# Antibody Fv variants against HlyU

The target is the transcriptional activator HlyU from Rhodobacterales.

Target sequence: MSWLGKFFGGGKSERGDSAPAEAASVEHKGHRITPTPQAEGKTYRLAARIERDGKVHTLIRADTFTDPQEASQAAIAKARQVIDEQGASLYG

Starting Fv, with heavy (HC) and light (LC) chains each numbered sequentially: VH: QVQLVQSGAEVKKPGASVKVSCKGSGYTFSYFTIHWVRQAPGQRLEWIGEIMAVISYTKYNQKFKGRVTLTVDISASTAYMELSSLRSEDTAVYYCARLLVTASGADALDIWGQGTLVTVSS VL: DVVMTQSPLSLPVTPGEPASISCRSSQSLLDSYGQNYLNWYLQKPGQSPQLLIYGASNRASGVPDRFSGSGSGTDFTLKISRVEAEDVGVYYCMQGPGTPYTFGQGTKVEIK

Co-folded model of the target and the binder:
């Protein structure tokens, strides 16, 4: 019976312990967006993980960028749009 | 009503510049990437570039790099395409279109502007 | 650049007949997650393009069910089960977001 009811870091990523890849996550309408740009030689493919209530949607696109920060920013932008358009149906 | 409305036809001389506007309405403009595509008489559609308004990110077809500039005025819900050093082969209808992010993963240009004819003649 | 090749380039039809348009890409459009980055557009006479099919097989909102898309990888097909007069125009396949985004040559569908 775990107690987790008081953790609400607005707008910043917090690492309590074991989450190795949560740097640069953002929140949007109750969904957590974690950009996961995929290195492919000299470029980075747009990717993000979108999570809510234990459900996960993997957003991957063919879009590529030479700057991984731009890939991450673009992934967050597309994730926000798909959350707004699809809501819970995003998770199937 | 979701729509994109473009500025009117332009006649230009070689060497001039043109700036075409594309105003979005009926949706949250800043959420969508705007693409620019042209169609010369009798030719296939040709992609010019894209702009993600919220991050001011642009990507250009290398054919046009150095001559094309894409910008957005978010407060006016308007995208702009400026093409400089015009040549006669730049005579075309220029379209803006928004990119819909789909759950299937194949994003698509779902709403197009009406097109802007740019004629470049001596 | 990814080259998109359509066949036929001209397709005269009789209303009520089926029509089929082929699109071939010079590179696979299928990713490791099973997504095909292939879209179909119709440009009716005097109009801007309109989205018909996205992701090879998904009809866009408001597109009649007589339109269907199929295929994967490098070979794709658009079918119209029964052509109607308002279906005339030029059909384009498009790939993206491989830059530059590229279109096929177009297939002009017209009434015989």

All structures and binding effects here are computed predictions, with no experimental measurements behind them.

## Candidate 1: HC G105I

HC G105, in CDR-H3, only grazes target R61. In this binder, G105I is predicted to reduce binding, so the starting design remains the current lead.

The isoleucine adds no real contact, while HC Y31 and V101 lose their backbone hydrogen bonds to target Q81. A branched side chain may restrict a loop conformation that glycine allows.

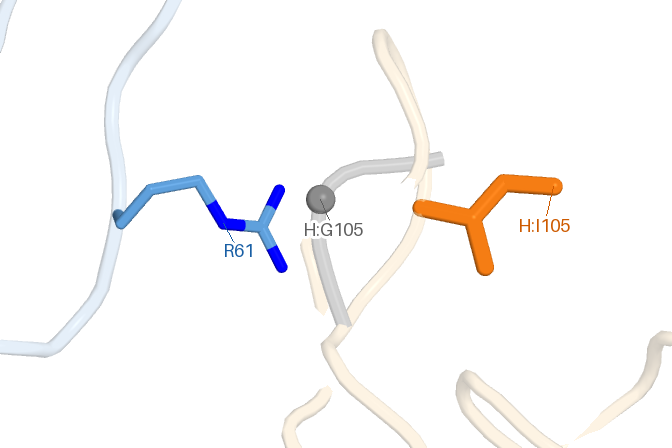
HC G105I beside target R61, with the old residue in gray, the new one in orange and the target in blue. These views use one predicted model apiece and draw its polar contacts as dashes; the description keeps to bonds found in a majority of the models.

## Candidate 2: HC V101H and A103S

Both sites lie in CDR-H3. HC V101 rests against target K78, Q81 and V82 and makes a backbone hydrogen bond to Q81, while HC A103 skims target H57, V82 and Q86. Predicted target engagement drops sharply relative to the current lead, and neither mutation is kept.

No reliable pose emerges. Histidine may be too large and polar for the valine's site, but the serine could also contribute.

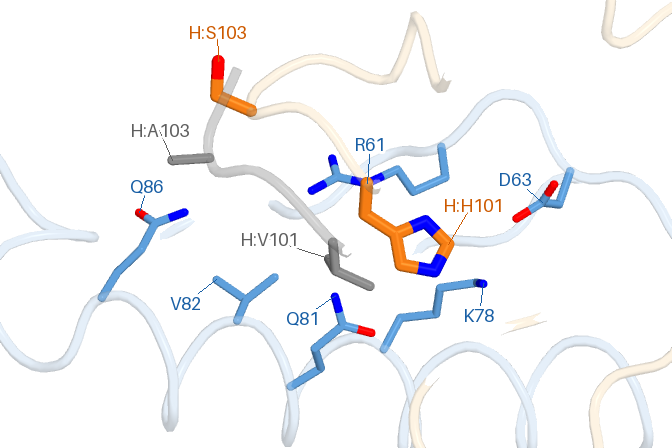
HC V101H and A103S with target K78, Q81, V82 and Q86.

## Candidate 3: HC Y31R

HC Y31, in CDR-H1, lies against target D84 and hydrogen-bonds through its backbone to target Q81. With Y31R in place, the binder is predicted to outbind the current lead and takes its place.

The arginine gives up that hydrogen bond but forms a salt bridge with D84 and packs against target R80 and Q81. HC A103 also gains contact with target Q86. Pairing with the acidic D84 probably outweighs any repulsion from the nearby R80.

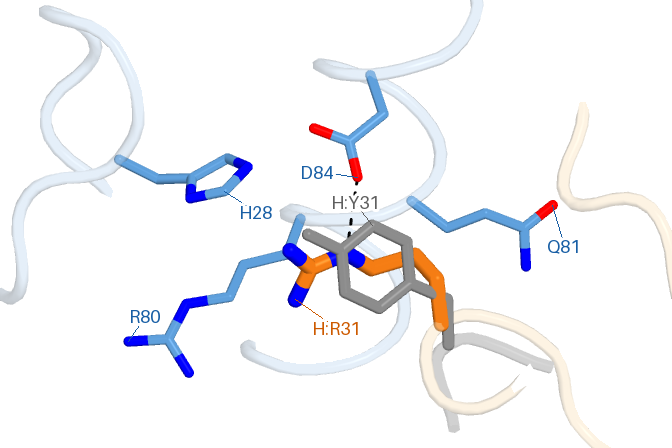
HC Y31R with target H28, R80, Q81 and D84.

## Candidate 4: HC G105E and LC Y37W

In the current lead, HC G105 makes a backbone hydrogen bond to target R61, and LC Y37, in CDR-L1, sits against target A62. What this pair produces is much weaker predicted binding, so it is dropped.

The glutamate only brushes R61 despite their opposite charges. The tryptophan covers R61 and A62, and HC A103 gains contacts with target H57, Q86 and L90. However, HC R31 stops packing against target R80 and Q81, and HC V101 loses its bond to Q81. These losses along the helix may outweigh the gains.

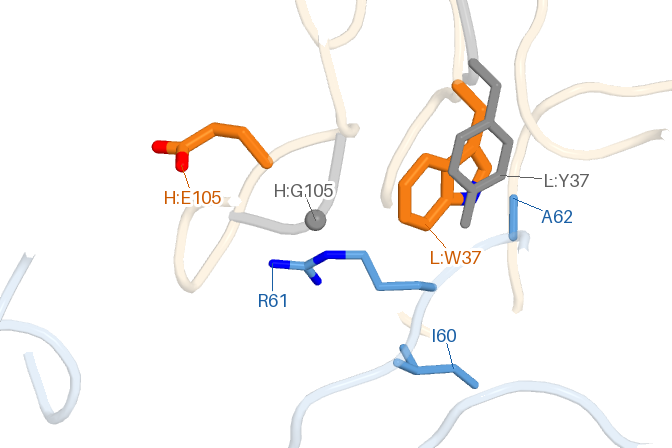
LC Y37W and HC G105E with target I60, R61 and A62.

## Candidate 5: HC L99Y and D107S

Within CDR-H3, the HC L99 backbone hydrogen-bonds to target Q81, while HC D107 lies against target R61 and forms salt bridges with it and target K78. The pair seems to hurt predicted binding badly, and the current lead stands.

The variant cannot be placed on the target with confidence. Losing the salt bridges is a plausible cause, though a bulky tyrosine could also disturb the base of the loop.

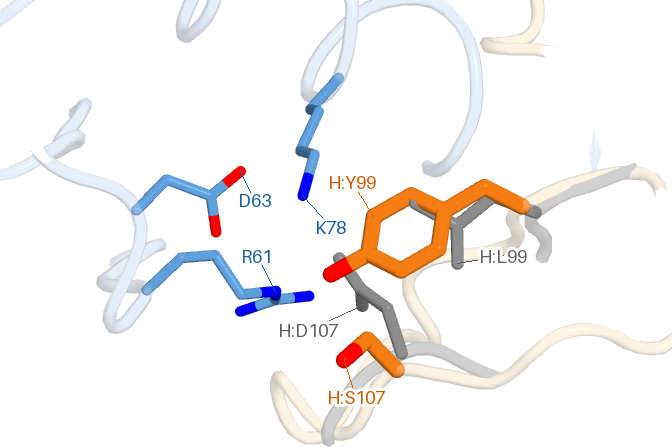
HC D107S and L99Y laid onto the earlier design's pose, with target R61, D63 and K78.

## Candidate 6: HC R31S and V101I

HC R31 pairs with target D84 and touches R80 and Q81, while HC V101 nestles among target K78, Q81 and V82. Together, R31S and V101I reduce computed binding and are not carried forward.

The serine still touches D84, with a hydrogen bond replacing the salt bridge. The isoleucine keeps the valine's neighbors but loses the backbone bond to Q81, and HC A103 loses its packing against target Q86. Either the missing charge or the extra bulk could be responsible.

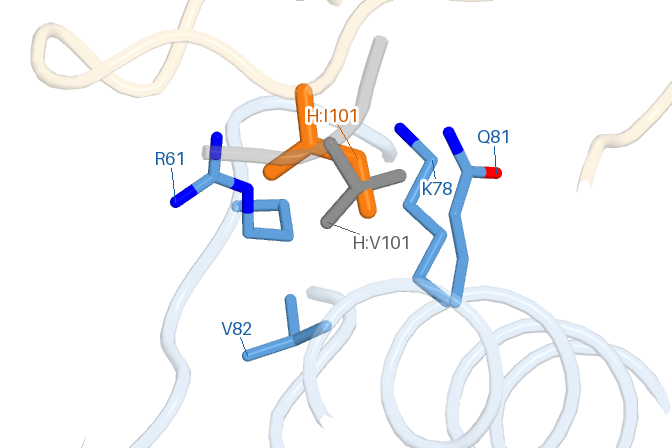
HC V101I with target R61, K78, Q81 and V82.

## Candidate 7: HC K59S and V101N

HC K59, in CDR-H2, hydrogen-bonds to the backbone of target T64, and HC V101 supplies nonpolar packing against the target helix around Q81. Modelled engagement with both mutations is far below that of the current lead, which stays.

There is no trustworthy pose to inspect. Serine is probably too short to reach T64, and polar asparagine may be a poor substitute for valine, but the two effects cannot be separated.

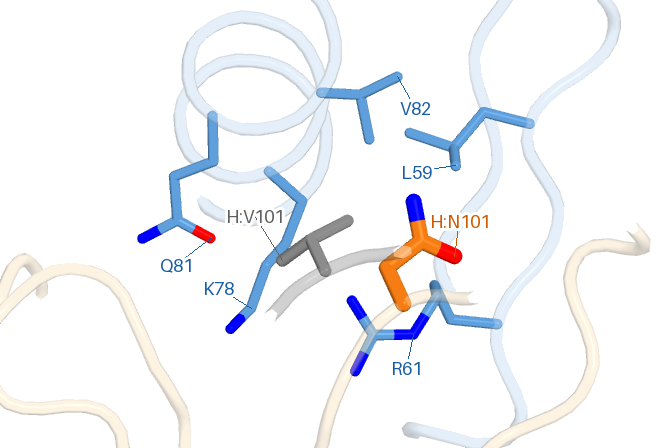
HC V101N with target L59, R61, K78, Q81 and V82.

## Candidate 8: HC T102E

HC T102, in CDR-H3, holds target R61 through a backbone hydrogen bond. With T102E in place, the binder is expected to underperform the current lead by a wide margin, so threonine stays.

That bond survives, but other CDR-H3 contacts suffer: HC V101 loses its bond to target Q81, HC A103 its packing against target Q86, and HC D107 its packing against R61. An added carboxylate may unsettle the loop, perhaps by competing with D107 for the arginine.

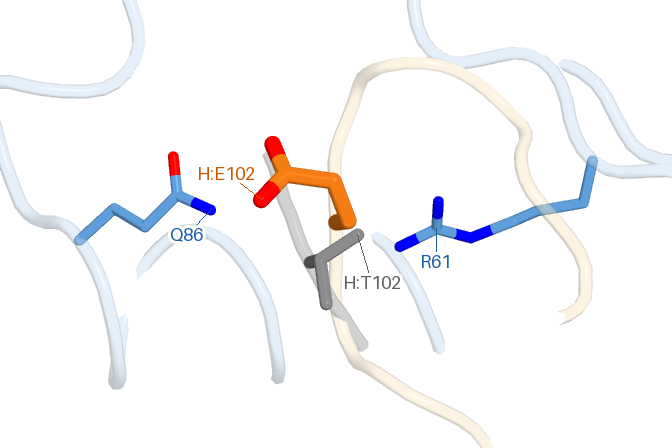
HC T102E with target R61 and Q86.

## Candidate 9: HC T102Y and A106V

HC T102 has its backbone bond to target R61, whereas HC A106, further along CDR-H3, has no consistent target contact. What T102Y and A106V produce is tighter predicted binding, and both join Y31R in the current lead.

The tyrosine keeps the backbone bond, the valine just reaches R61, and HC A103 loses its packing against target Q86. These contacts do not explain the gain. The larger side chains might steady the loop, but neither can be credited alone.

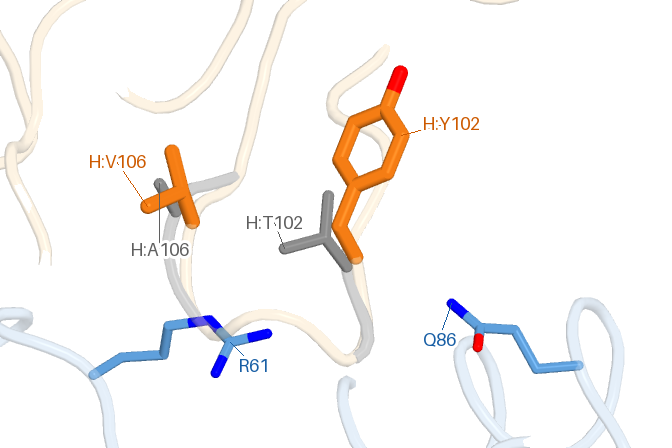
HC T102Y and A106V with target R61 and Q86.

## Candidate 10: HC G105Q and LC Y33R

HC G105 now lightly touches target I60 and R61, and LC Y33, in CDR-L1, leans on I60. The pair looks very damaging to predicted binding and is set aside.

The glutamine hydrogen-bonds to the backbone of target T58 and I60 and packs against L59 and I60, while the arginine keeps contact with I60. Elsewhere, LC Y37 lets go of target A62, LC P97 leaves target D63, and HC E50 comes close to the like-charged D63. The new contacts apparently come at the expense of the light chain's fit.

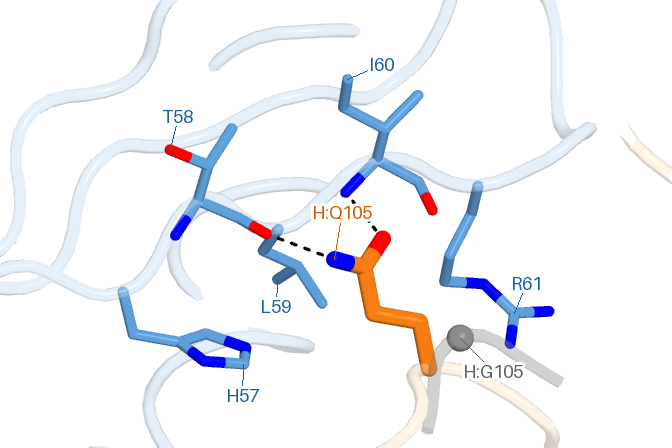
HC G105Q with target T58, L59, I60 and R61.

## Candidate 11: HC F32N and LC Y37F

HC F32, in CDR-H1, covers target Q81 and E85. LC Y37 touches target A62 and hydrogen-bonds to its backbone. In this binder, the two mutations greatly reduce predicted binding, leaving the current lead unchanged.

The asparagine trades ring packing for a hydrogen bond to Q81. The new LC phenylalanine contacts target R61 and A62 but has no hydroxyl to bond with. HC R31 and V101 lose contacts with Q81, LC P97 loses A62, and HC E50 nears target D63. Both patches seem to loosen.

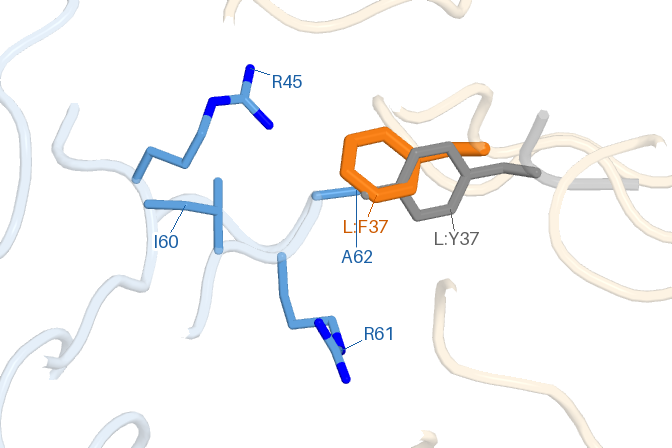
LC Y37F with target R45, I60, R61 and A62.

## Candidate 12: HC A103I

HC A103 makes only glancing contact with target H57, V82, Q86 and L90. The computed effect of A103I is much poorer engagement than the current lead's, so alanine is retained.

The isoleucine packs against Q86 and L90 and makes a backbone hydrogen bond to H57, so the contacts do not account for the drop. Fitting a branched side chain here may strain the loop.

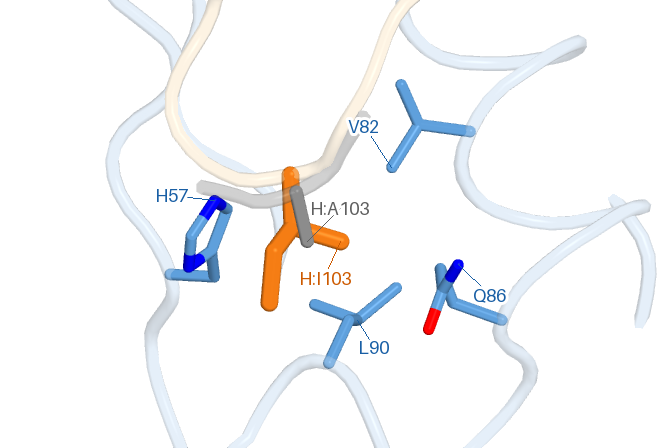
HC A103I with target H57, V82, Q86 and L90.

## Candidate 13: HC L100Q

HC L100, in CDR-H3, sits at the fringe of target Q81 and E85. With L100Q in place, the binder is predicted to fall short of the current lead, and the mutation is dropped.

The glutamine hydrogen-bonds to Q81, but HC V101 loses its own bond to that residue. Packing is also lost between HC R31 and target R80, and between HC D107 and target R61. The new amide may simply compete for a partner that is already engaged.

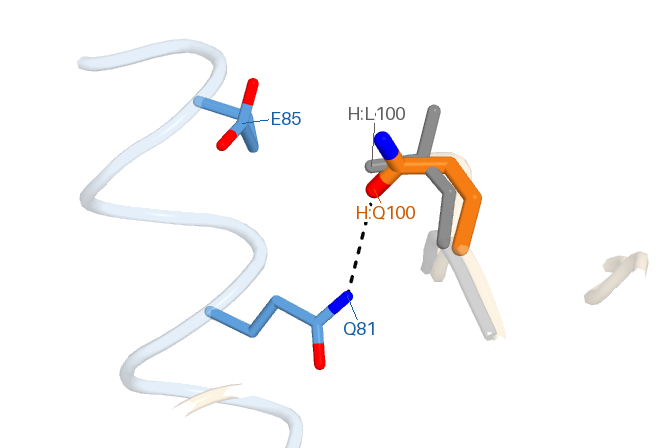
HC L100Q with target Q81 and E85.

## Candidate 14: HC F32V

The HC F32 ring lies across target Q81 and E85. What F32V produces is weaker modelled binding, so phenylalanine stays.

The valine scarcely reaches Q81, and the neighboring HC R31 also loses its packing there. Hydrophobicity alone seems insufficient: the position probably needs the ring's reach, which the asparagine of candidate 11 also lacks.

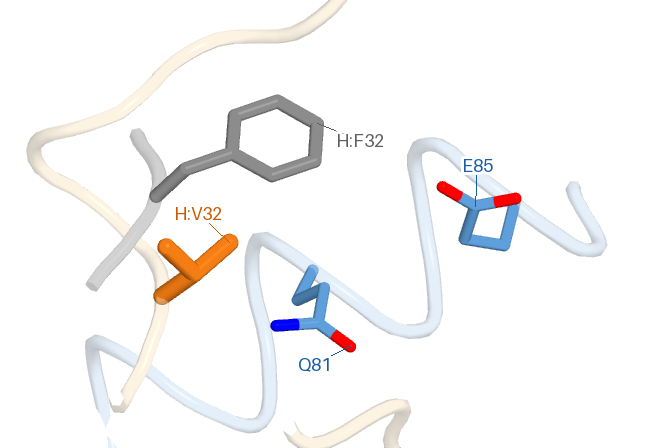
HC F32V with target Q81 and E85.

## Candidate 15: LC P97L

LC P97, in CDR-L3, rests against target A62 and D63. P97L seems to help predicted binding and becomes part of the current lead.

The leucine itself only grazes A62. HC A103 gains packing against target L90, while HC D107 loses packing against target R61 and HC E50 approaches D63. This mixed picture offers no clear explanation, though replacing a rigid proline may let the loops settle differently.

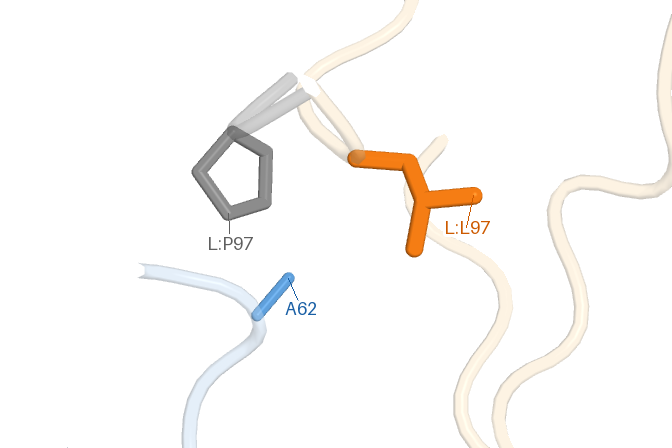
LC P97L beside target A62, with the old binder laid onto the new pose.

## Candidate 16: HC D107Y

HC D107 forms salt bridges with target R61 and K78, close to the like-charged target D63. In this binder, D107Y sharply reduces predicted binding and is not kept.

No dependable pose results. Tyrosine removes the charge and adds bulk, and the much smaller serine in candidate 5 accompanies a similar drop. The lost salt bridges are therefore the likeliest common cause.

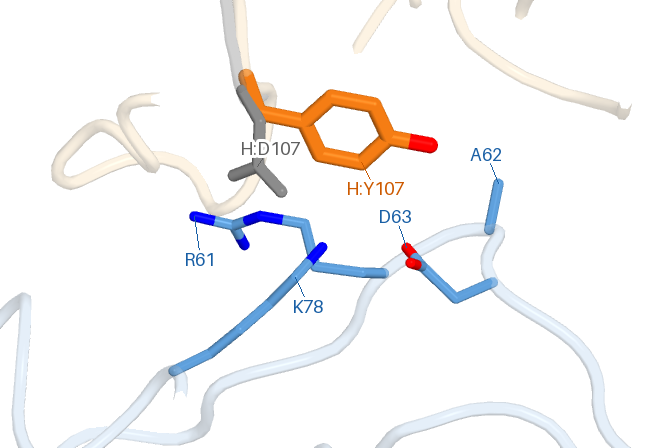
HC D107Y laid onto the earlier design's pose, with target R61, A62, D63 and K78.

## The overall best design and what HlyU favors

The top-ranked design carries HC Y31R, T102Y and A106V with LC P97L. It is predicted to bind far better than the start, and its interface is modelled with confidence.

Final sequence: VH: QVQLVQSGAEVKKPGASVKVSCKGSGYTFSRFTIHWVRQAPGQRLEWIGEIMAVISYTKYNQKFKGRVTLTVDISASTAYMELSSLRSEDTAVYYCARLLVYASGVDALDIWGQGTLVTVSS VL: DVVMTQSPLSLPVTPGEPASISCRSSQSLLDSYGQNYLNWYLQKPGQSPQLLIYGASNRASGVPDRFSGSGSGTDFTLKISRVEAEDVGVYYCMQGLGTPYTFGQGTKVEIK

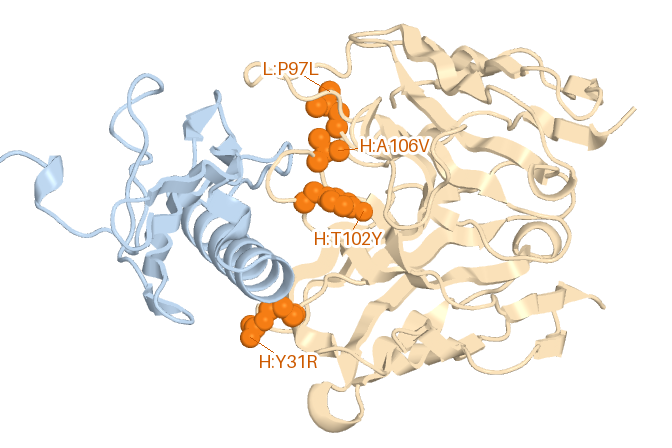
The whole final complex, with the target in pale blue, the binder in pale orange and side chains that differ from the start as orange spheres.

Along the target helix, the predictions favor arginine at HC 31 to pair with target D84, an aromatic ring at HC 32 over target Q81 and E85, and leucine at HC 100. Compact, nonpolar valine appears to suit HC 101, although its replacements all come with a second mutation. HC M52, I55 and Y57 add packing but are never varied.

Around the target's R61–T64 loop, they favor aspartate at HC 107, bridging target R61 and K78. HC K59 and LC Y37 supply hydrogen bonds to the target backbone, and LC Y33 covers target I60. HC Y102 with V106 is preferred, as is LC L97, for reasons the contacts leave open.

The predictions also favor keeping HC A103 and G105 small, and avoiding glutamate at HC 102 or a neutral residue at HC 107. Extra contacts alone are a poor guide, especially when they cost the backbone hydrogen bond between HC V101 and target Q81.